Engineer: The target is the catalytic subunit of a bacterial molybdopterin synthase: MKVTADPVPYFAQLVKTAIDISEHTAWLASPDCGAVLVFCGNVRQSNRDRIVTRIDYQAYESMALSQLTAVVQSLVTEGATRALAVHRLGMLEVGETSVLLGISLPHRKDGFQLLERGMEQIKKLVPIWKHEHYRDGNPAWVEGS

The starting design is an antibody Fv: VH: QVQLQESGPGLVAPSQSLSITCTVSGFSLTRSKVNWVRQPPGKGLEWLGMIFSGGGTEYNSALKSRLSISKDNSKSQVFLKMNSLHTDDTARYYCARTSPFGMDYWGQGTTLTVSS VL: DIVLTQSPASLSASVGETVTITCRASGNVGGNLAWYQQKQGKSPQLLVYSASRLADGVPSRFSGSGSGTQYSLKINSLQPEDFGSYYCQHKYDPPHTFGGGTKLEIK

Co-folded model of the target and the binder:
Amino acid sequence: MKVTADPVPYFAQLVKTAIDISEHTAWLASPDCGAVLVFCGNVRQSNRDRIVTRIDYQAYESMALSQLTAVVQSLVTEGATRALAVHRLGMLEVGETSVLLGISLPHRKDGFQLLERGMEQIKKLVPIWKHEHYRDGNPAWVEGS
Amino acid sequence: QVQLQESGPGLVAPSQSLSITCTVSGFSLTRSKVNWVRQPPGKGLEWLGMIFSGGGTEYNSALKSRLSISKDNSKSQVFLKMNSLHTDDTARYYCARTSPFGMDYWGQGTTLTVSS
Amino acid sequence: DIVLTQSPASLSASVGETVTITCRASGNVGGNLAWYQQKQGKSPQLLVYSASRLADGVPSRFSGSGSGTQYSLKINSLQPEDFGSYYCQHKYDPPHTFGGGTKLEIK
């Protein structure tokens, strides 16, 4: 029995550590794929005319994991060779990555639309919300990732 | 072929410091996390910490004050340093590569004995 | 820190039997649970990840299940090569702790 990094074509995770983008892009790569496409959602300093200092991401964990998994599974069904989604929960500072969505494909052509659709599905379906903290004023809860 | 190999001093006196080197081949430290795990004789596995592709670290909270993980990407080496050794630190020390799935490749481990 | 409690600590069984090992977490681990097998004198090997997915090359007689705080590893129709120690580990809130282990011995 060998322990190898292995060919399950998709996965999703909820994590409470930094997302290791380089590790995940390495997993997406394969000899049959000429394209790896990733989206990194990062905490931005500016949101709706306010200065964000940090964001606390929360989720209904079992449902969020189930829905993230369904999204990446659908991306493989729709043509990705591999797909992954990782969402970080807890307190994130400006510049940290809150969500990584990635796919690999033989060719990039349809991959951009597929990646965009995947991110739209995450935003619509996955019960993750954020508690934004601002330089000025009280924190606010905002839906989505 | 992915391989990891630990090397360390074997025997160290109490209160001194430990340095163990994990030498890797078949993958790049800039694209994988590496974990350290130890196992005292006849006992279970204890997670010590990890180093990310980018060099960030996470540590076992009980050992954090004594523990340091670092790496040299160009030499393909990961380093575990532990200060103020006790006899309870006697164990087999492993390094392991982490995939998104878990620790999928392990070294054979190196034994540390802490004895006066 | 999330503590993983494995049960039983040790278990004797005969070839051909079915066994179940449990891992209870002191807090939700978000399905980030792995199982490892360690044979005597060897390094651990990954069996199951994400609670229920088999690592490549792992026989289908192994299965993992669970969510939230309750997880299980089931081994159907034990083979001689299945005897050894089994550990769960979570990979959610650091530290990424292991369970205390379950030693599976031949009866």
């Amino acid at each position: 029995m060998k322990v190898t990094a292995d060919p399950v074509p998709y996965f999703a995770q909820l994590v409470k550590t930094a997302i290791d983008i380089s590790e995940h892009t390495a997993w997406l790569a394969s000899p049959d794929c000429g394209a790896v496409l990733v989206f990194c959602g990062n905490v931005r300093q500016s949101n709706r005319d306010r200065i964000v200092t940090r964001i606390d991401y929360q989720a209904y964990e079992s449902m969020a994991l189930s829905q993230l998994t369904a999204v990446v599974q659908s991306l493989v069904t729709e043509g990705a060779t591999r797909a992954l989604a990782v969402h970080r929960l807890g307190m994130l500072e400006v510049g940290e990555t809150s969500v990584l969505l990635g796919i690999s494909l033989p060719h990039r052509k349809d991959g951009f639309q597929l990646l965009e659709r995947g991110m739209e599905q995450i935003k619509k379906l996955v019960p993750i919300w954020k508690h934004e903290h601002y330089r000025d004023g009280n924190p606010a809860w905002v839906e989505g990732s | 072929q992915v391989q990891l190999q630990e090397s360390g001093p074997g025997l160290v006196a109490p209160s001194q410091s430990l340095s163990i080197t994990c030498t890797v081949s078949g993958f790049s430290l800039t694209r994988s996390k590496v974990n350290w795990v130890r196992q005292p004789p006849g006992k279970g596995l204890e997670w010590l910490g990890m180093i990310f592709s980018g060099g960030g670290t996470e540590y076992n909270s009980a050992l954090k004050s004594r523990l340091s993980i670092s790496k040299d990407n160009s030499k393909s080496q990961v380093f575990l340093k532990m200060n103020s050794l006790h006899t309870d630190d006697t164990a087999r020390y492993y390094c392991a590569r982490t995939s998104p799935f878990g620790m999928d490749y392990w070294g054979q481990g190196t034994t540390l004995t802490v004895s006066s | 820190d999330i503590v993983l409690t494995q049960s039983p600590a040790s278990l004797s069984a005969s070839v051909g039997e079915t066994v179940t090992i449990t891992c209870r977490a002191s807090g939700n681990v978000g399905g980030n649970l792995a199982w490892y097998q360690q044979k005597q004198g060897k390094s651990p090997q990954l069996l199951v990840y994400s609670a229920s997915r088999l690592a490549d090359g792992v026989p289908s007689r192994f299965s993992g299940s669970g969510s939230g705080t309750q997880y299980s590893l089931k081994i159907n129709s034990l083979q001689p090569e299945d005897f050894g120690s089994y550990y769960c580990q979570h990979k959610y809130d650091p530290p990424h702790t292991f369970g205390g282990g379950t030693k599976l011995e031949i009866k």

How does it sit?

Analyst: All structures and binding effects here are computed, not measured. Each chain is numbered sequentially, with H: marking heavy, L: light, and no prefix the target. The heavy loops cover Phe11 and the stretch from Ala18 to Trp27. The light loops lie along Val8, Tyr10 and Leu14 to Thr17, and reach Glu61. This design is our first baseline.

Engineer: Framework residue L:Tyr49 has no stable target contact. Does arginine in its place give better affinity?

Analyst: No, far poorer predicted affinity. The complex has no reliable pose, and lost contacts cannot explain that.

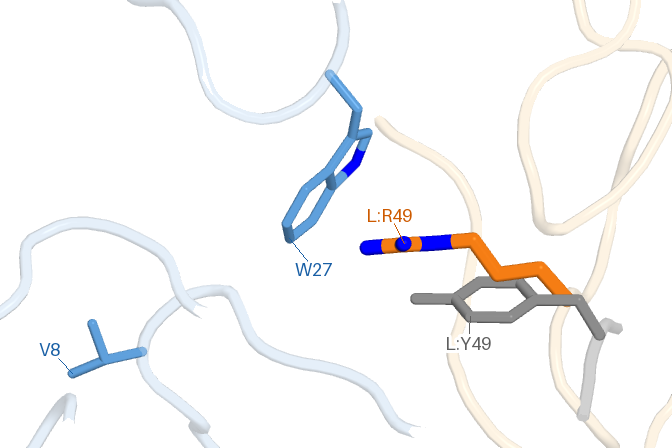
Arginine in place of L:Tyr49 near Val8 and Trp27, with the old side chain gray, the new one orange and target residues blue. These views use one predicted model apiece and draw its polar contacts as dashes; the text goes by what most predictions agree on, which may be fewer bonds.

Engineer: H:Ser32 grazes Glu23. Which way does binding move with tyrosine there?

Analyst: Sharply downward, as modelled. The tyrosine packs against Ala26, but H:Lys33 loses its packing on Glu23, and H:Phe52 on Asp20. The bulky ring probably displaces its neighbours.

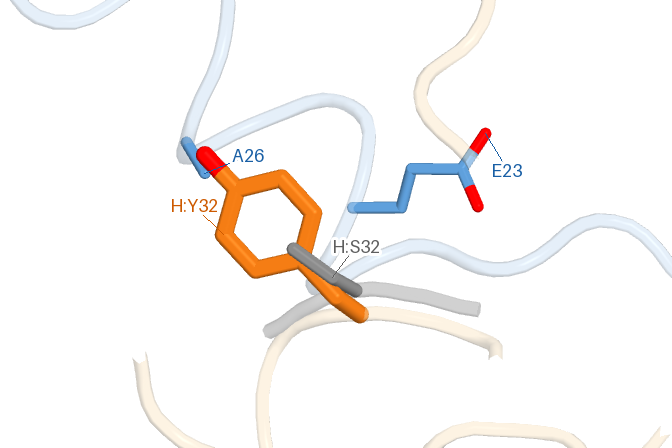
Tyrosine in place of H:Ser32, with Glu23 and Ala26.

Engineer: H:Phe52 rests on Ala18 and Asp20, while L:Asp56 has no steady partner. What are threonine in place of H:Phe52 and serine in place of L:Asp56 likely to do?

Analyst: Likely diminish binding greatly. The docking becomes uncertain. Losing the ring's broad surface is a plausible cause, though neither mutation is tested alone.

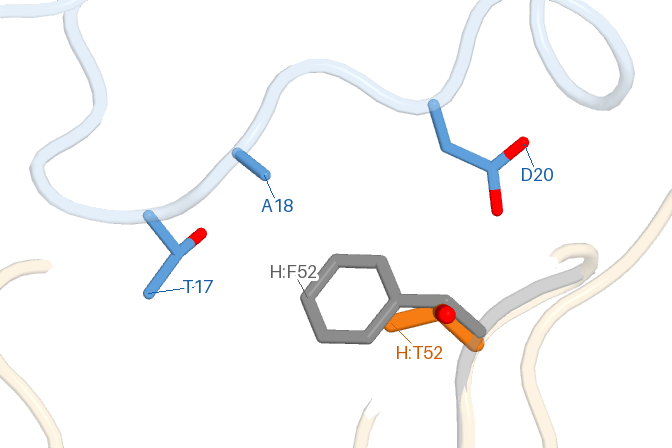
Threonine in place of H:Phe52, with Thr17, Ala18 and Asp20.

Engineer: H:Lys33 salt-bridges Glu23, and L:Asn32 hydrogen-bonds to Leu14's backbone. Do leucine in place of H:Lys33 and isoleucine in place of L:Asn32 improve affinity?

Analyst: No, predicted affinity is much poorer, with no dependable pose. Hydrocarbon side chains can supply neither interaction, so either mutation could be responsible.

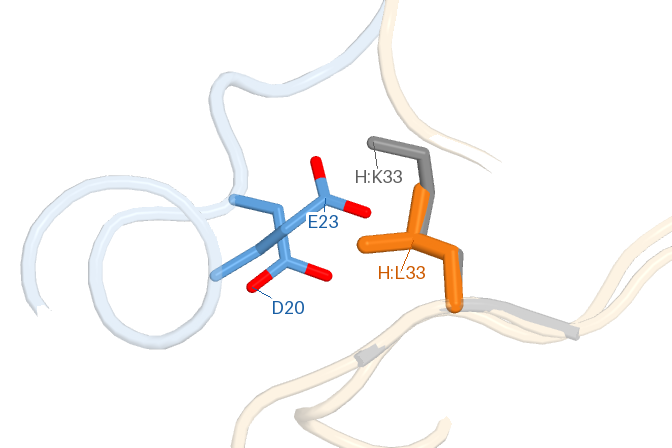
Leucine in place of H:Lys33, laid onto the earlier design's pose, with Asp20 and Glu23.

Engineer: L:Arg53 lies against Val8 and hydrogen-bonds to Tyr10's backbone; H:Asp104 has no lasting contact. Which direction with phenylalanine in place of L:Arg53 and tyrosine in place of H:Asp104?

Analyst: Steeply downward in the prediction, leaving the placement unclear. Phenylalanine cannot make that bond, but losing the aspartate might instead unsettle the third heavy loop.

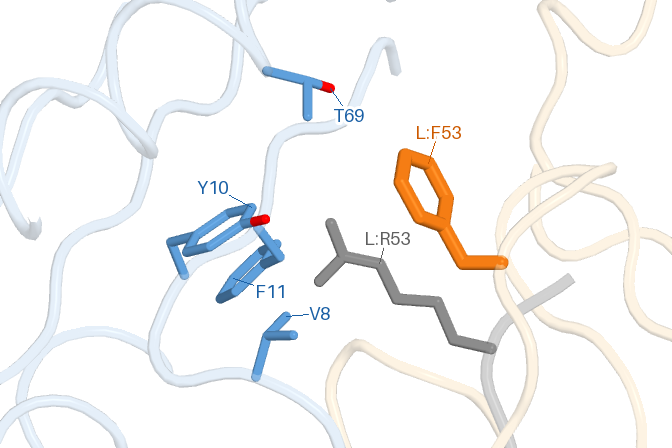
Phenylalanine in place of L:Arg53, with Val8, Tyr10, Phe11 and Thr69.

Engineer: H:Pro100 packs on Phe11, Glu23 and His24, with a backbone hydrogen bond to Gln13; H:Arg97 makes no consistent contact. What might isoleucine in place of H:Pro100 and phenylalanine in place of H:Arg97 do?

Analyst: Likely diminish binding. Isoleucine meets Phe11, Gln13 and His24 but loses Glu23 and the backbone bond, while phenylalanine finds no partner. L:Asn32 gains a bond to Gln13, and H:Arg31 leaves Ala26. Either mutation may reshape the loop.

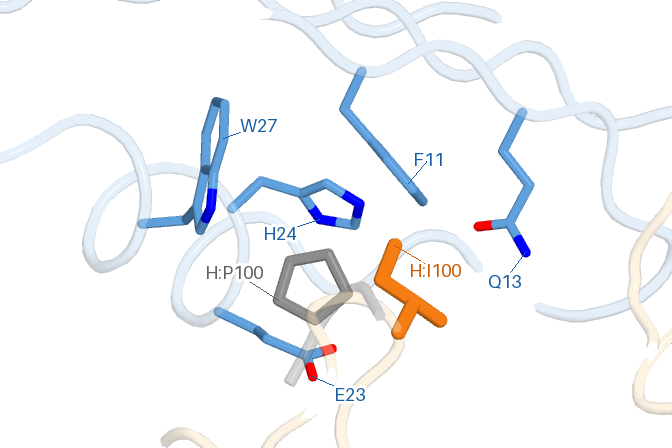
Isoleucine in place of H:Pro100, with Phe11, Gln13, Glu23, His24 and Trp27.

Engineer: H:Glu58 only brushes Thr17. Does leucine there give better affinity?

Analyst: No, far poorer computed affinity, and no credible pose. So faint a contact does not account for the drop.

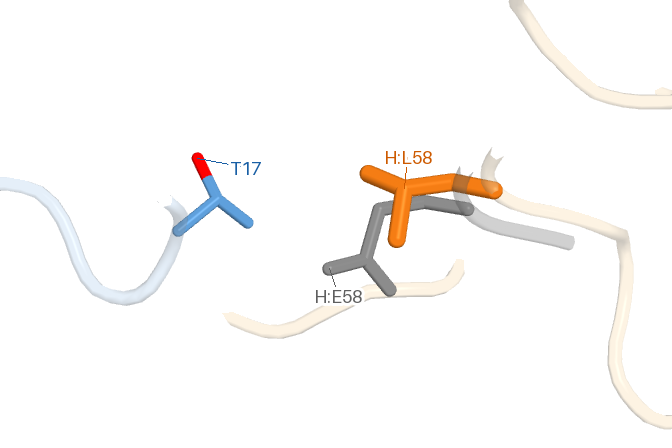
Leucine in place of H:Glu58, with Thr17.

Engineer: Which direction for arginine alone in place of H:Pro100, which nestles among Phe11, Glu23 and His24?

Analyst: Strongly downward, by prediction, with no settled arrangement. This spot seems to suit a compact, rigid ring better than a longer side chain, even one opposite in charge to Glu23.

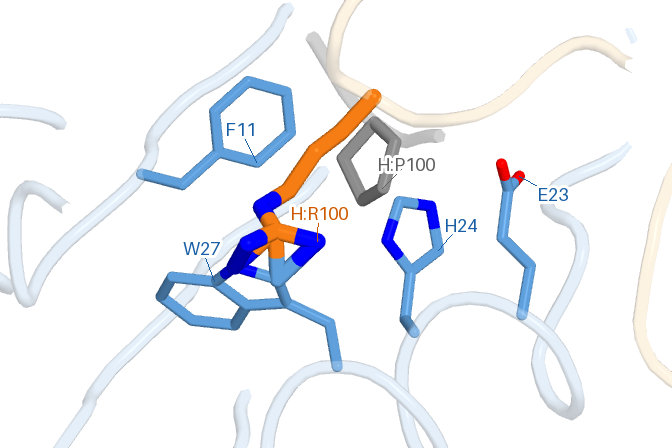
Arginine in place of H:Pro100, with Phe11, Glu23, His24 and Trp27.

Engineer: L:Asn28 just reaches Glu61. What is serine there likely to do?

Analyst: Likely enhance binding. The serine hydrogen-bonds to Glu61, and H:Glu58 now packs against Thr17. A short hydroxyl side chain may meet the carboxylate at a better angle than the amide does. This mutant becomes the baseline.

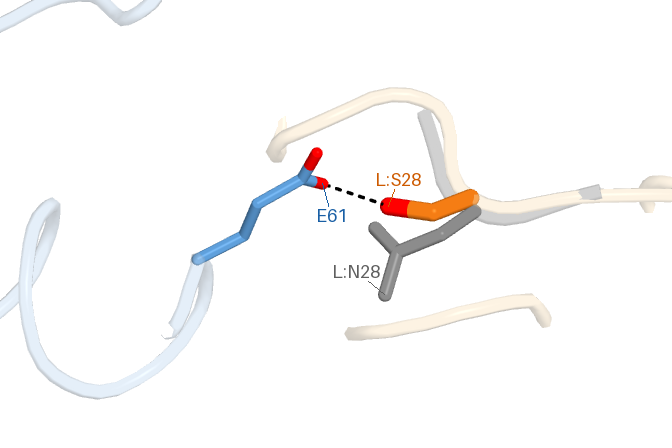
Serine in place of L:Asn28, with Glu61.

Engineer: H:Ser53 hydrogen-bonds to Asp20, and L:Gly30 skims Glu61 and Leu65. Do threonine in place of H:Ser53 and serine in place of L:Gly30 beat the baseline?

Analyst: No, about equal predicted affinity. Threonine keeps the bonding and packs on Asp20 and Ser22. The new serine bonds to Glu61 and H:Thr30 to Ser22, but H:Glu58 loses its packing on Thr17. Gains and losses may cancel, and neither mutation is kept.

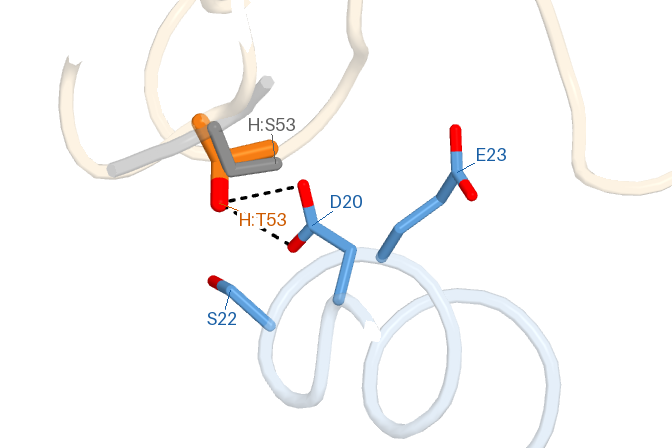
Threonine in place of H:Ser53, with Asp20, Ser22 and Glu23.

Engineer: L:Ser28 bonds to Glu61, and L:Arg53 holds Val8 and Tyr10. Which direction with lysine in place of L:Ser28 and leucine in place of L:Arg53?

Analyst: Downward, as computed. Lysine hardly meets Glu61, leucine only grazes Val8, and both hydrogen bonds vanish. Either loss could matter, and an opposite charge evidently does not guarantee a salt bridge.

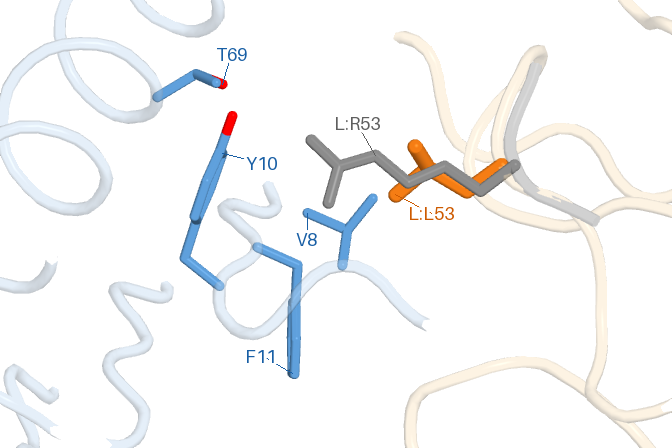
Leucine in place of L:Arg53, with Val8, Tyr10, Phe11 and Thr69.

Engineer: L:Pro94 sits against Thr17. What about valine there, with lysine in place of L:Arg53 beside Val8 and Tyr10?

Analyst: Likely no real change in binding, so the baseline stands. Lysine makes no stable contact, valine keeps Thr17, and H:Glu58 loses it. Perhaps in compensation, H:Lys33 packs on Asp20 and L:Tyr92 forms a backbone-to-backbone bond with Lys16.

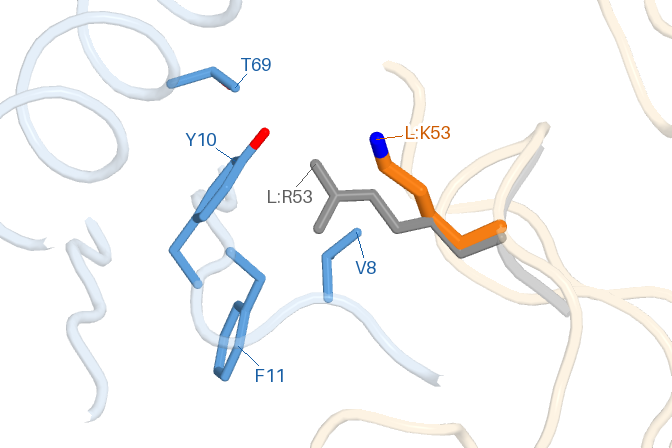
Lysine in place of L:Arg53, with Val8, Tyr10, Phe11 and Thr69.

Engineer: Does asparagine in place of H:Ser53, the partner of Asp20, give better affinity?

Analyst: No, much poorer predicted affinity, and the docking is unresolved. Since threonine preserves the bonding, this position probably needs a hydroxyl close to the backbone.

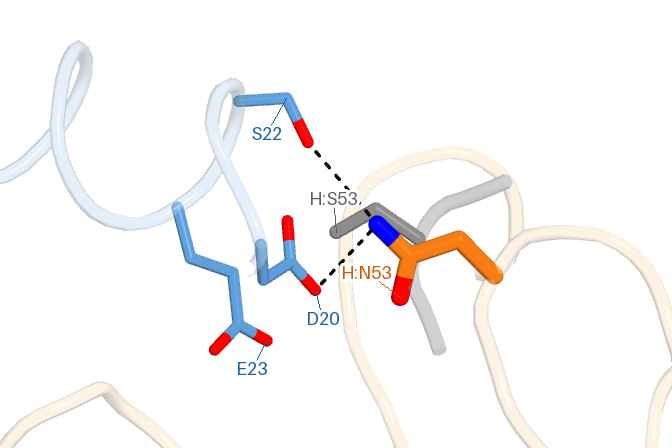
Asparagine in place of H:Ser53, with Asp20, Ser22 and Glu23.

Engineer: H:Ser99 lightly touches Glu23, and H:Phe101 packs on Phe11 and Trp27. Which direction with asparagine in place of H:Ser99 and leucine in place of H:Phe101?

Analyst: Upward: modelled binding improves. Asparagine still only grazes Glu23, leucine keeps Phe11 but gives up Trp27, and H:Lys33 gains packing on Asp20. The smaller leucine might let the loop settle, but the credit cannot be divided. Both mutations join the baseline.

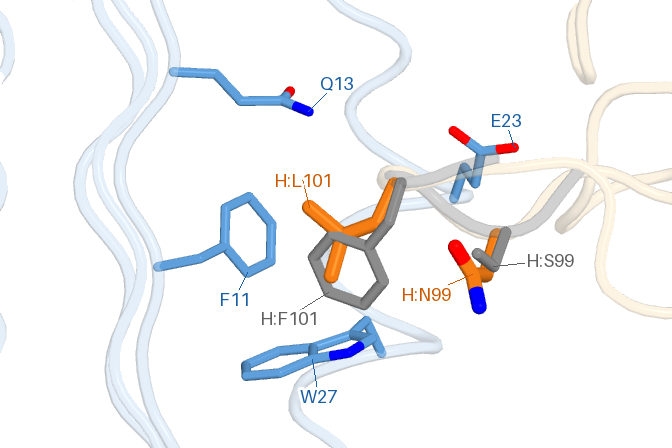
Leucine in place of H:Phe101 and asparagine in place of H:Ser99, with Phe11, Gln13, Glu23 and Trp27.

Engineer: H:Ser32 skims Glu23, and L:Gly30 skims Glu61 and Leu65. What are alanine in place of H:Ser32 and serine in place of L:Gly30 likely to do?

Analyst: Likely nothing, so neither stays. Alanine still brushes Glu23, and L:Arg53 gains Phe11, but H:Lys33 loses its backbone bond to Glu23. The new serine bonds to Glu61 while L:Ser28 lets go, apparently just trading donors.

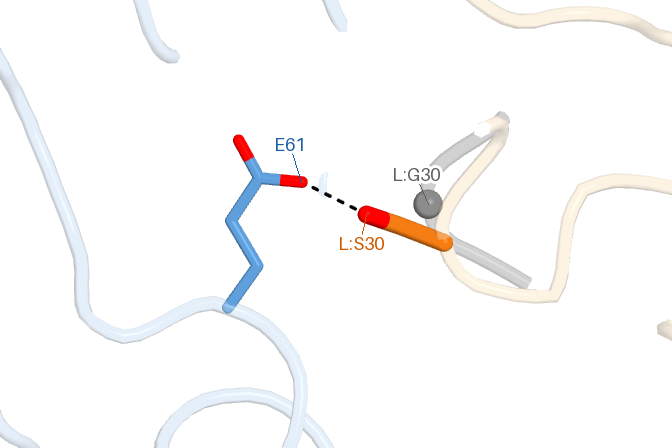
Serine in place of L:Gly30, with Glu61.

Engineer: L:Tyr92 packs along Leu14, Val15, Lys16 and Glu61, and hydrogen-bonds to that glutamate. Does isoleucine there give better affinity?

Analyst: No, far poorer predicted affinity, without a trustworthy pose. Isoleucine lacks both the flat ring and the hydroxyl that presumably let tyrosine span this patch.

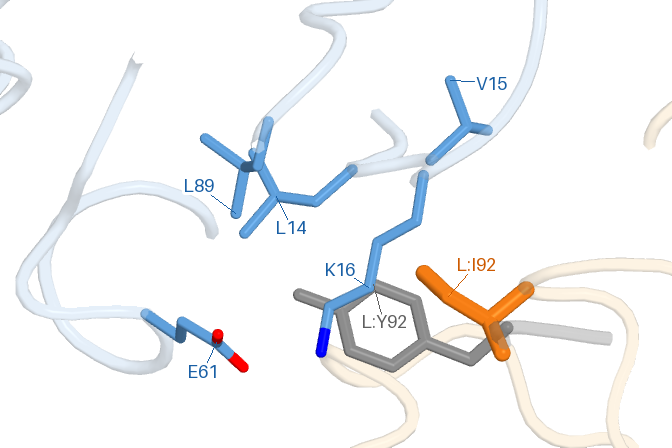
Isoleucine in place of L:Tyr92, with Leu14, Val15, Lys16, Glu61 and Leu89.

Engineer: L:Arg53 contacts Val8 and Tyr10, and L:Pro94 contacts Thr17. Which direction with tyrosine in place of L:Arg53 and valine in place of L:Pro94?

Analyst: Upward in the prediction, and both are kept. Tyrosine packs on Val8 without the Tyr10 bond, and valine retains Thr17. L:Tyr92 loses packing on Glu61 and L:Asp93 its salt bridge to Lys16, but the backbone bond between L:Tyr92 and Lys16 appears again. That bond accompanies both valine mutants, suggesting that replacing proline frees the loop. The earlier pairing with lysine is neutral, so tyrosine may contribute, although the baselines differ.

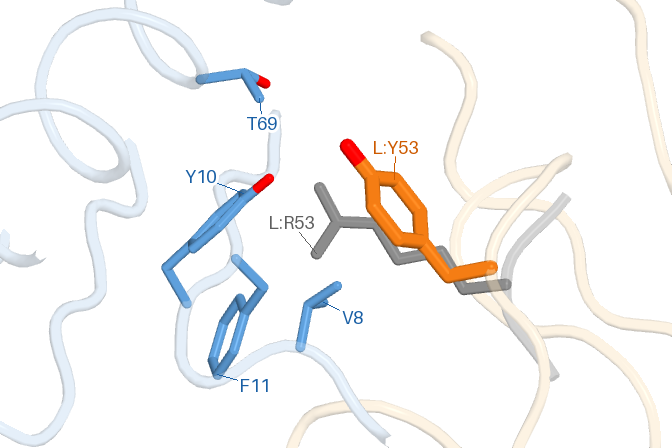
Tyrosine in place of L:Arg53, with Val8, Tyr10, Phe11 and Thr69.

Engineer: Which design is best overall?

Analyst: That mutant, carrying H:Asn99, H:Leu101, L:Ser28, L:Tyr53 and L:Val94: VH: QVQLQESGPGLVAPSQSLSITCTVSGFSLTRSKVNWVRQPPGKGLEWLGMIFSGGGTEYNSALKSRLSISKDNSKSQVFLKMNSLHTDDTARYYCARTNPLGMDYWGQGTTLTVSS VL: DIVLTQSPASLSASVGETVTITCRASGSVGGNLAWYQQKQGKSPQLLVYSASYLADGVPSRFSGSGSGTQYSLKINSLQPEDFGSYYCQHKYDVPHTFGGGTKLEIK

It is predicted to bind far better than the start, with a confidently modelled interface. There, H:Pro100 also reaches Trp27, L:Leu54 packs on Ala5, and L:Ser60 bonds to Val3's backbone.

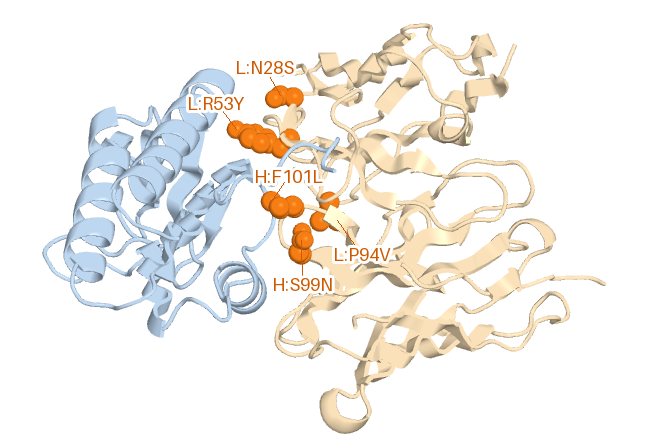
The whole final complex, with the target pale blue, the binder pale orange and side chains differing from the start as orange spheres.

Engineer: So what does this target want from a binder?

Analyst: The predictions favor polar partners for its acids: H:Lys33 for Glu23, a small hydroxyl at H:53 for Asp20, and L:Ser28 for Glu61. They favor compact H:Pro100 and H:Leu101 against Phe11, and L:Tyr92 along Leu14 to Lys16. Paired mutations give weaker support to H:Phe52 over Ala18, L:Asn32 at Leu14's backbone, L:Tyr53 on Val8 and L:Val94 on Thr17.

They disfavor a bulky ring at H:32, asparagine at H:53, arginine at H:100 and isoleucine at L:92. They also warn against treating residues with little target contact as free to change: arginine at L:49 and leucine at H:58 each sharply weaken predicted binding.